Biochemist: This site on a fungal-type protein kinase domain from an unclassified Peniophora sets a polar loop beside a helix bearing leucines and tyrosines. How does a small binder satisfy hydrogen-bonding groups and cover greasy ones at once?

The target is: MAPAKVESAAPPYLERDALYIRLLSTNIEDTYIWALVFVDASGFTQRYEWANAKRRPRSADQYSAPEFICSPLAPAAPTGTLGFFKLSSYVGGLHHDVLREDVGPDVFRRNASRVSGSMPPGTASGAWVIGALAALRERGYLHRDSPSPEAEIRRAGGLLDLDYLQAYLSGRLFKTPVRVI

The starting 64-residue minibinder is: SKLDEIIKKQIENAPDNSMTRDDLVADLEELVKEDPEKAIDEAKELGEKGYKKILKLLLSIINR

Structure prediction before any mutation:
């Protein structure tokens, strides 16, 4: 019986009271799907992201409108999961309501109202995450003098993406890492 | 070309994560099956266009 090309059934252990960025691989170079994953002090975990959702069954191209998604973290990591990046700059005190009802929607609306057509394909999810982190920093949930993690995550993500592709080509299981940044 | 259509599909589907690597591999396998010599020529074009991941997958299929 041929082995399945299935990633691990469970996501890696994520610490309580911690904020993560999750990256998914795409088939396009330097293009990832970014999400925020927050584990509160109780261990309740939710994923927050900018997503292009197809809401209608017909010509979906003109209806691939973006939406802000807040969902539980799935028991099985999605195909293409490169890793979770724990933000060492997180100081604590965040609540899911802040992300779900305030920062997440606010940054989403600002980014969605910007002039389209100037964004390269697949950059909107990263831009939303980076904007959300800036808003959290301004509110004191991240160290005020902490730099944007964008360049570090893109560099680490690129190395993980190469490793992921090599595991895929070899038929090997890719263990989803958790990295501190 | 058929490869250009495959690449366009990947770009259009990347934002909503609706296209898996296995789906891409299936499309590339069909391309190679239909015309193996043309697939080799098109692999060179992928390198020139900078689609490194798609190129690696295509070369893996050609070299099976």

Structural biologist: Every structure and effect here is computed, and no binding has been measured. Each variant is compared with the parent, the best design so far. Edited residues are always the binder's.

Biochemist: What does arginine 21 to valine do?

Structural biologist: Arg21, in the second helix, hydrogen-bonds to target Asn27 and the Thr26 backbone while lying against Leu165 and Tyr168. The edit is expected to reduce affinity sharply. No reliable complex emerges, perhaps because valine is too short to span that gap.

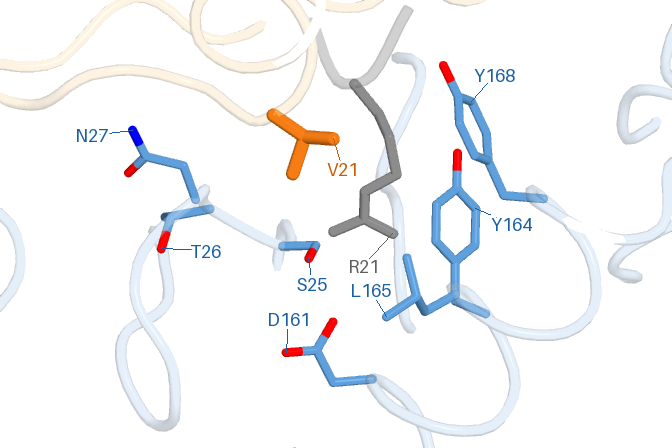
Arginine 21 to valine near target Thr26, Asn27, Leu165 and Tyr168, with the old side chain gray, the new one orange and target residues blue. These views use one predicted model apiece and draw its polar contacts as dashes; the discussion ignores those that don't recur across predictions.

Biochemist: And proline 15 to valine with leucine 24 to phenylalanine?

Structural biologist: Loop residue Pro15 rests on target Asn52, and helical Leu24 on Asn27. The predicted effect is strongly negative, with no dependable placement. Lost loop rigidity or aromatic crowding could be responsible.

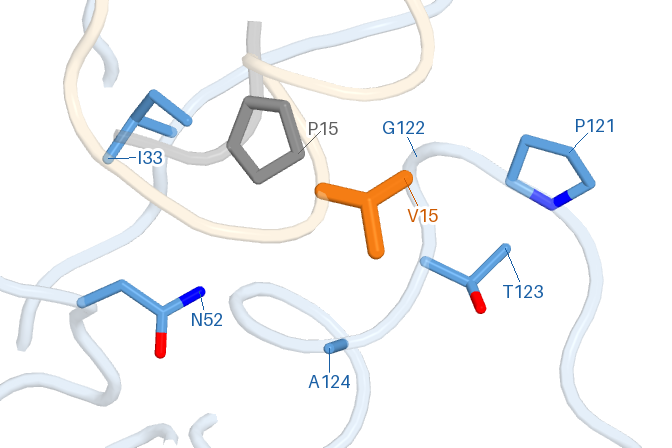
Proline 15 to valine near target Asn52, Pro121 and Gly122.

Biochemist: What about arginine 21 to threonine?

Structural biologist: This again replaces the bridge between the target's loop and helix, and is expected to reduce affinity greatly. The docking is uncertain. Threonine offers a hydroxyl but probably shares valine's lack of reach.

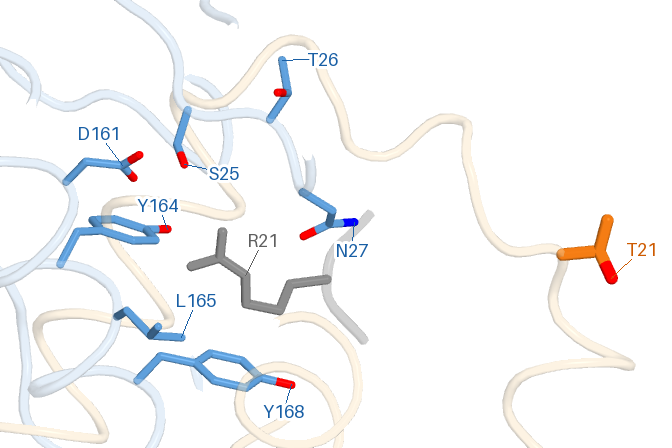
Arginine 21 to threonine, overlaid on the parent's pose, near target Asn27 and Tyr168.

Biochemist: Glutamine 10 to leucine, with isoleucine 54 to glutamate?

Structural biologist: Gln10, in the first helix, hydrogen-bonds to target Asn27; Ile54, in the fourth, grazes Asn27 and Ile28. The predicted effect is very negative, leaving no credible pose. Removing the amide or partly burying a charge might each be costly.

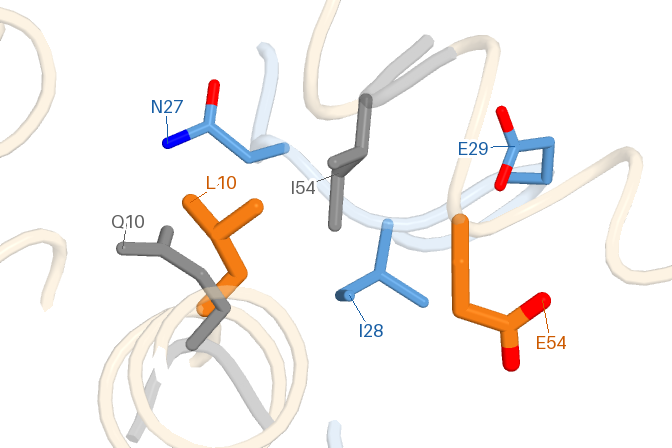
Glutamine 10 to leucine and isoleucine 54 to glutamate, overlaid on the parent's pose, near target Asn27, Ile28 and Glu29.

Biochemist: How does glycine 50 to tyrosine fare?

Structural biologist: This loop glycine just brushes target Glu29. The edit is expected to reduce affinity. Tyrosine only skims Ile28 and Glu29, while binder Tyr51 leaves Ile28 and Lys53 leaves Asn27, suggesting that the loop shifts to accommodate it.

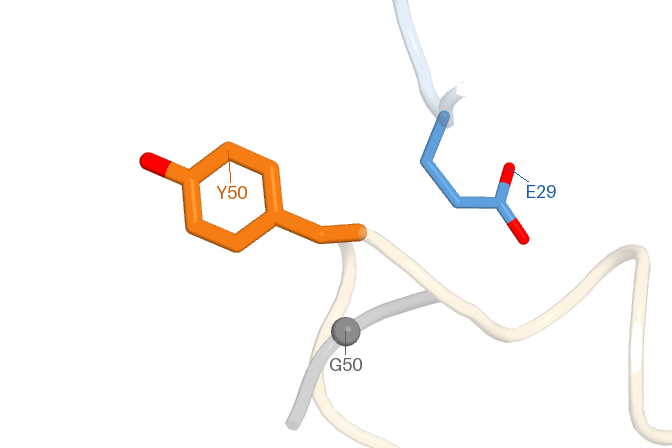
Glycine 50 to tyrosine near target Glu29, with the parent overlaid on the new pose.

Biochemist: Asparagine 13 to histidine, together with leucine 57 to isoleucine?

Structural biologist: Asn13, in the first helix, has no lasting target contact; Leu57, in the fourth, touches target Leu165 and Tyr168. The predicted effect is positive. His13 stays free, and Ile57 keeps only Leu165. Binder Ala14 gains target Ile28 and the Thr20 backbone bonds to Asn27, although Ile11 loses Pro121. The binder may settle better against the target loop, but neither edit can be credited alone. This variant becomes the parent.

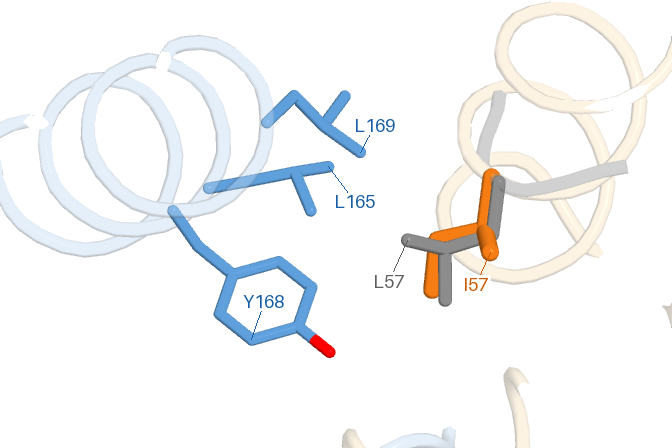
Leucine 57 to isoleucine near target Leu165, Tyr168 and Leu169.

Biochemist: Alanine 14 to serine?

Structural biologist: Ala14, late in the first helix, sits against target Thr26 and Ile28. A large reduction in affinity is expected. Serine makes only glancing contacts, binder Gln10 and Ile11 lose Ile28, and Lys53 loses Leu165. A hydroxyl probably suits this snug patch less than a plain methyl.

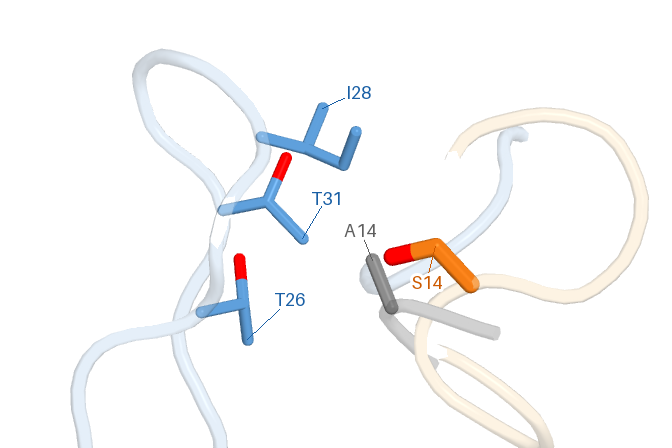
Alanine 14 to serine near target Thr26, Ile28 and Thr31.

Biochemist: Tyrosine 51 to phenylalanine?

Structural biologist: Tyr51 leans from a loop onto target Ile28. The predicted effect is strongly negative, and the complex is no longer well defined. Only a hydroxyl is removed, and the contacts don't explain why it matters.

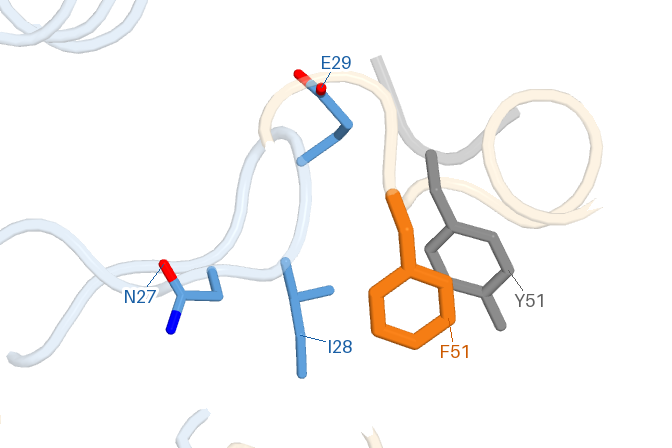
Tyrosine 51 to phenylalanine near target Asn27, Ile28 and Glu29.

Biochemist: What happens with serine 18 to proline?

Structural biologist: Ser18 lies in a loop without a steady target partner. The edit is expected to reduce affinity substantially. Proline grazes target Ile33 and the binder's Met19 backbone bonds to Asn27, but Ile11 and Ala14 come off Ile28. The ring may force a different loop shape.

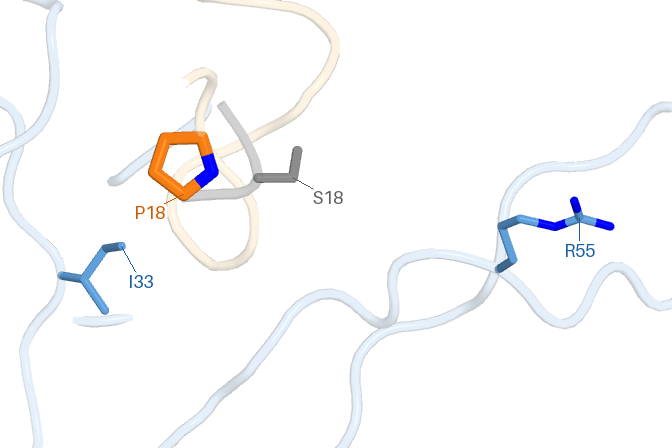
Serine 18 to proline near target Ile33 and Arg55.

Biochemist: Tyrosine 51 to histidine, plus lysine 53 to glutamate?

Structural biologist: Tyr51 covers target Ile28. Lys53, in the fourth helix, forms a salt bridge with Asp161, bonds to the Thr26 backbone and uses its own backbone to bond to Glu29. The predicted effect is severely negative, with no trustworthy pose. Glutamate near Asp161 is plausibly repelled, though histidine may contribute too.

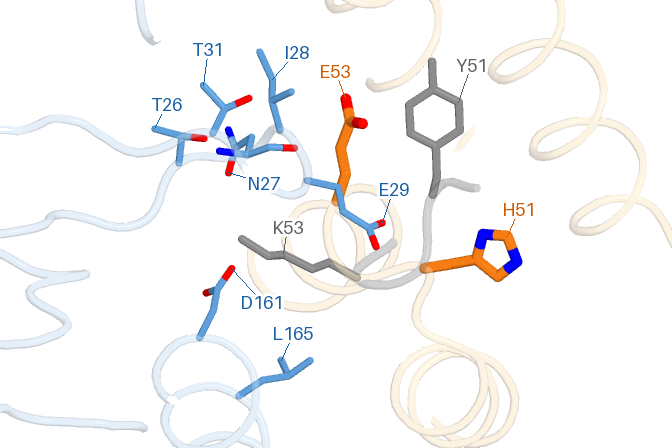
Lysine 53 to glutamate and tyrosine 51 to histidine near target Ile28, Glu29 and Asp161.

Biochemist: Leucine 24 to lysine and serine 60 to threonine?

Structural biologist: Leu24 meets target Asn27, while Ser60, in the fourth helix, just reaches Leu169. Together they are expected to reduce affinity greatly. The binder finds no clear placement. Burying lysine could be the cause, but it isn't tested alone.

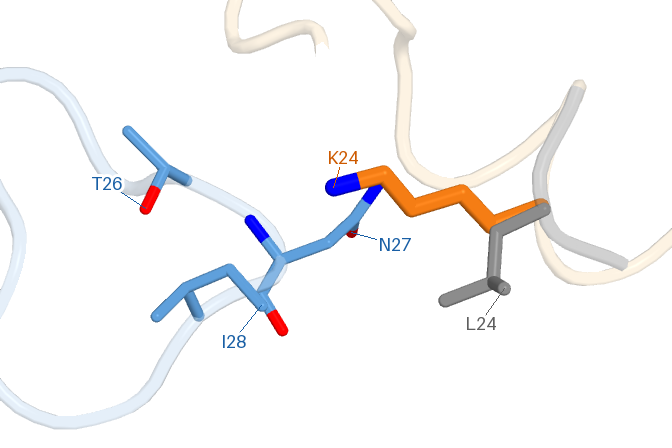
Leucine 24 to lysine, overlaid on the parent's pose, near target Thr26, Asn27 and Ile28.

Biochemist: Serine 18 to glutamine with arginine 21 to glutamine?

Structural biologist: Ser18 has no regular partner; in this parent, Arg21 bonds to target Ser25 as well as Thr26 and Asn27, and lies on Leu165 and Tyr168. The predicted effect is negative. Gln18 brushes Arg55, and Gln21 retains only Tyr168. Binder Val25 and Arg64 reach the target's N-terminus while Ala14 loses Ile28, hinting at a shifted fit that either edit could cause.

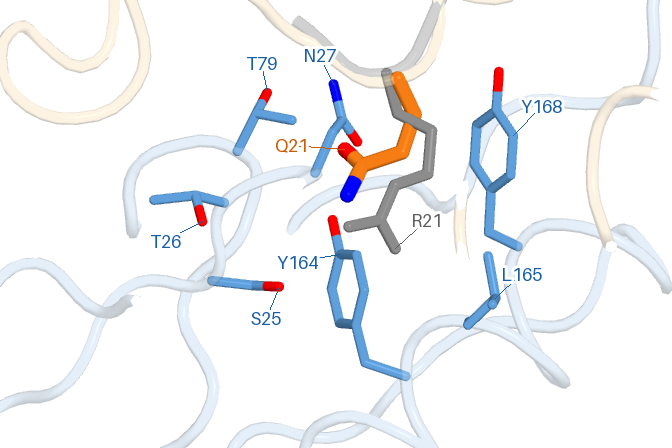
Arginine 21 to glutamine near target Ser25, Asn27 and Tyr168.

Biochemist: And arginine 21 to leucine?

Structural biologist: That swaps out the same loop-bonding, helix-covering side chain. Affinity is expected to stay about the same. Leucine nestles against target Tyr164, Leu165 and Tyr168. Binder Asn17 bonds to the Ser25 backbone and Ser60 meets Leu169, while Tyr51 loses Ile28 and Lys53 loses Leu165. Hydrophobic coverage apparently offsets arginine's hydrogen bonds, given more reach than valine or threonine has. The parent keeps arginine.

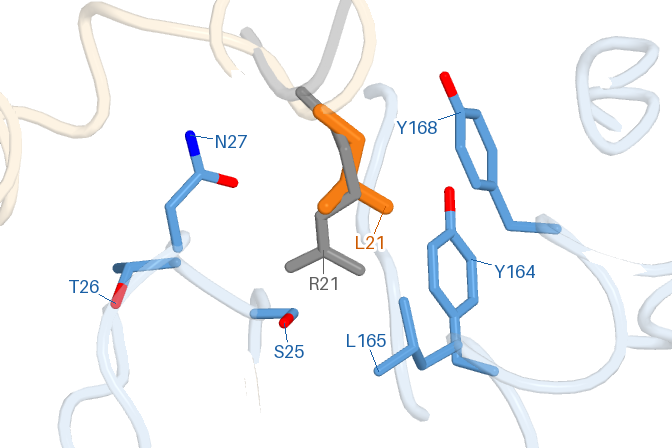
Arginine 21 to leucine near target Tyr164, Leu165 and Tyr168.

Biochemist: Serine 18 to glycine?

Structural biologist: The serine holds nothing steadily on the target. The edit is expected to reduce affinity. Glycine lightly touches target Lys54 and Arg56, and binder Ile11 loses Ile28. As with proline, altered backbone preferences may unsettle the neighboring helix.

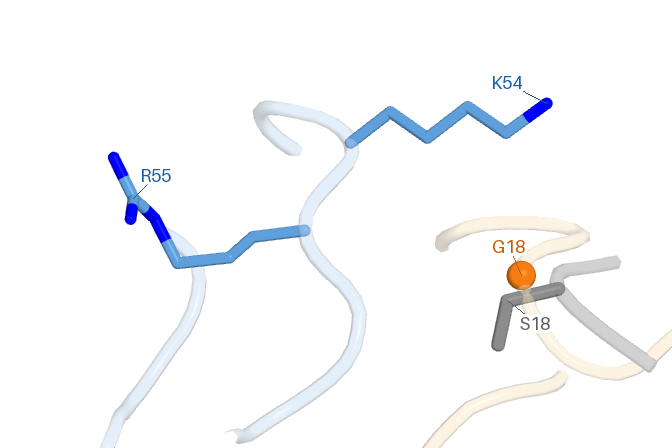
Serine 18 to glycine near target Lys54 and Arg55.

Biochemist: What if serine 18 to glycine and arginine 21 to leucine are combined?

Structural biologist: These replace the unpartnered loop serine and the bridging arginine. The predicted effect is strongly negative, beyond that of either alone. Gly18 has no stable contact, and Leu21 again covers target Tyr164, Leu165 and Tyr168. The binder's Met19 backbone bonds to Asn27, but Tyr51 loses Ile28. A looser loop may depend more on arginine's hydrogen bonds.

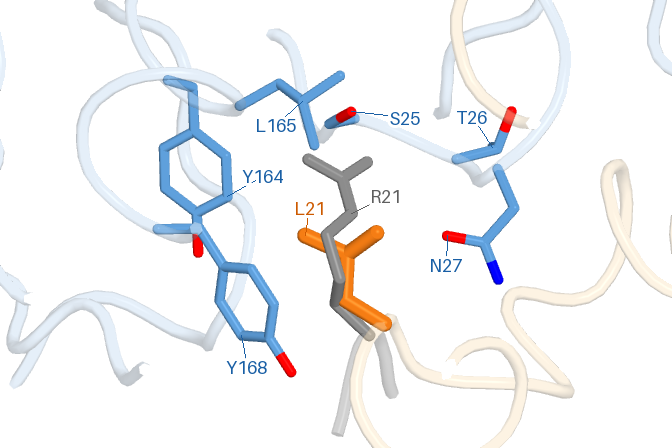
Arginine 21 to leucine, in the combined variant, near target Asn27, Tyr164, Leu165 and Tyr168.

Biochemist: Histidine 13 to glutamine with lysine 53 to tyrosine?

Structural biologist: His13 has no persistent target contact, whereas Lys53 links target Thr26 and Asp161. The pair is expected to reduce affinity drastically, and no convincing complex forms. Losing the positive charge is a likely reason, consistent with the glutamate variant, though neither isolates it.

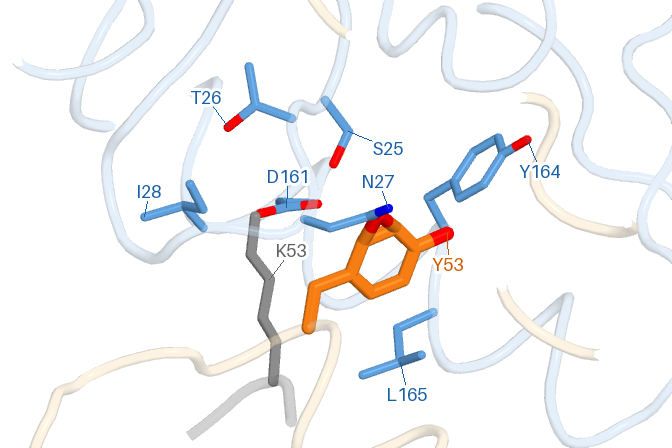
Lysine 53 to tyrosine near target Thr26, Asp161 and Leu165.

Biochemist: Lysine 56 to isoleucine?

Structural biologist: Lys56, in the fourth helix, lies against target Leu165. The edit is expected to enhance affinity. Isoleucine keeps that contact, binder Ser60 gains Leu169, and Lys53 now presses on Asp161 and bonds to the Ile28 backbone. An uncharged, branched side chain probably suits this leucine-rich surface better. The edit is kept.

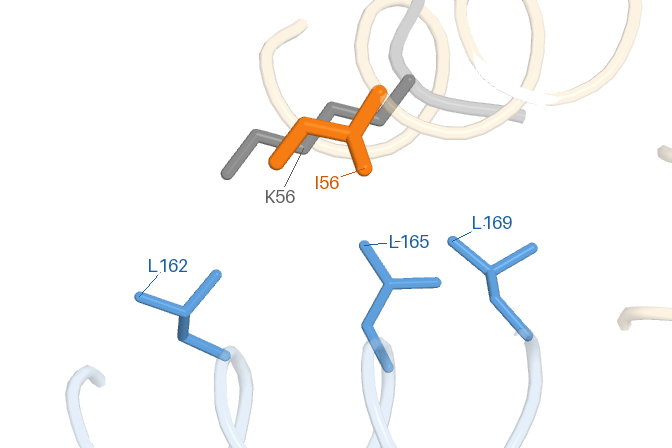
Lysine 56 to isoleucine near target Leu162, Leu165 and Leu169.

Biochemist: Which design is best overall?

Structural biologist: That last variant, carrying His13, Ile56 and Ile57. Its interface is confidently modelled, and its predicted effect relative to the start is strongly positive.

Its sequence is: SKLDEIIKKQIEHAPDNSMTRDDLVADLEELVKEDPEKAIDEAKELGEKGYKKILIILLSIINR

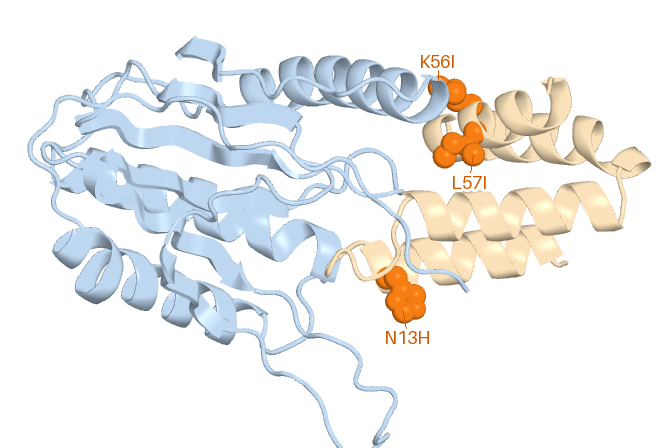
The final complex, with the target pale blue, the binder pale orange and side chains that differ from the start as orange spheres.

Biochemist: So what does this target want from a binder?

Structural biologist: The predictions favor polar partners for the target's Ser25 to Glu29 loop and Asp161, with hydrophobic cover on Ile28, Leu165 and Tyr168. Binder Gln10 and Arg21 supply hydrogen bonds to Asn27, with Leu24 alongside, and Lys53 supplies the positive charge for Asp161. Ile11, a small nonpolar Ala14 and Tyr51 surround Ile28, while Ile56 and Ile57 cover Leu165. Position 21 needs reach: arginine, or leucine if Ser18 stays.

They disfavor short branched residues at 21, serine at 14, phenylalanine at 51, tyrosine at 50, and proline or glycine at 18. Replacing Gln10, Pro15, Leu24 or Lys53 also looks risky, although that evidence comes only from paired edits.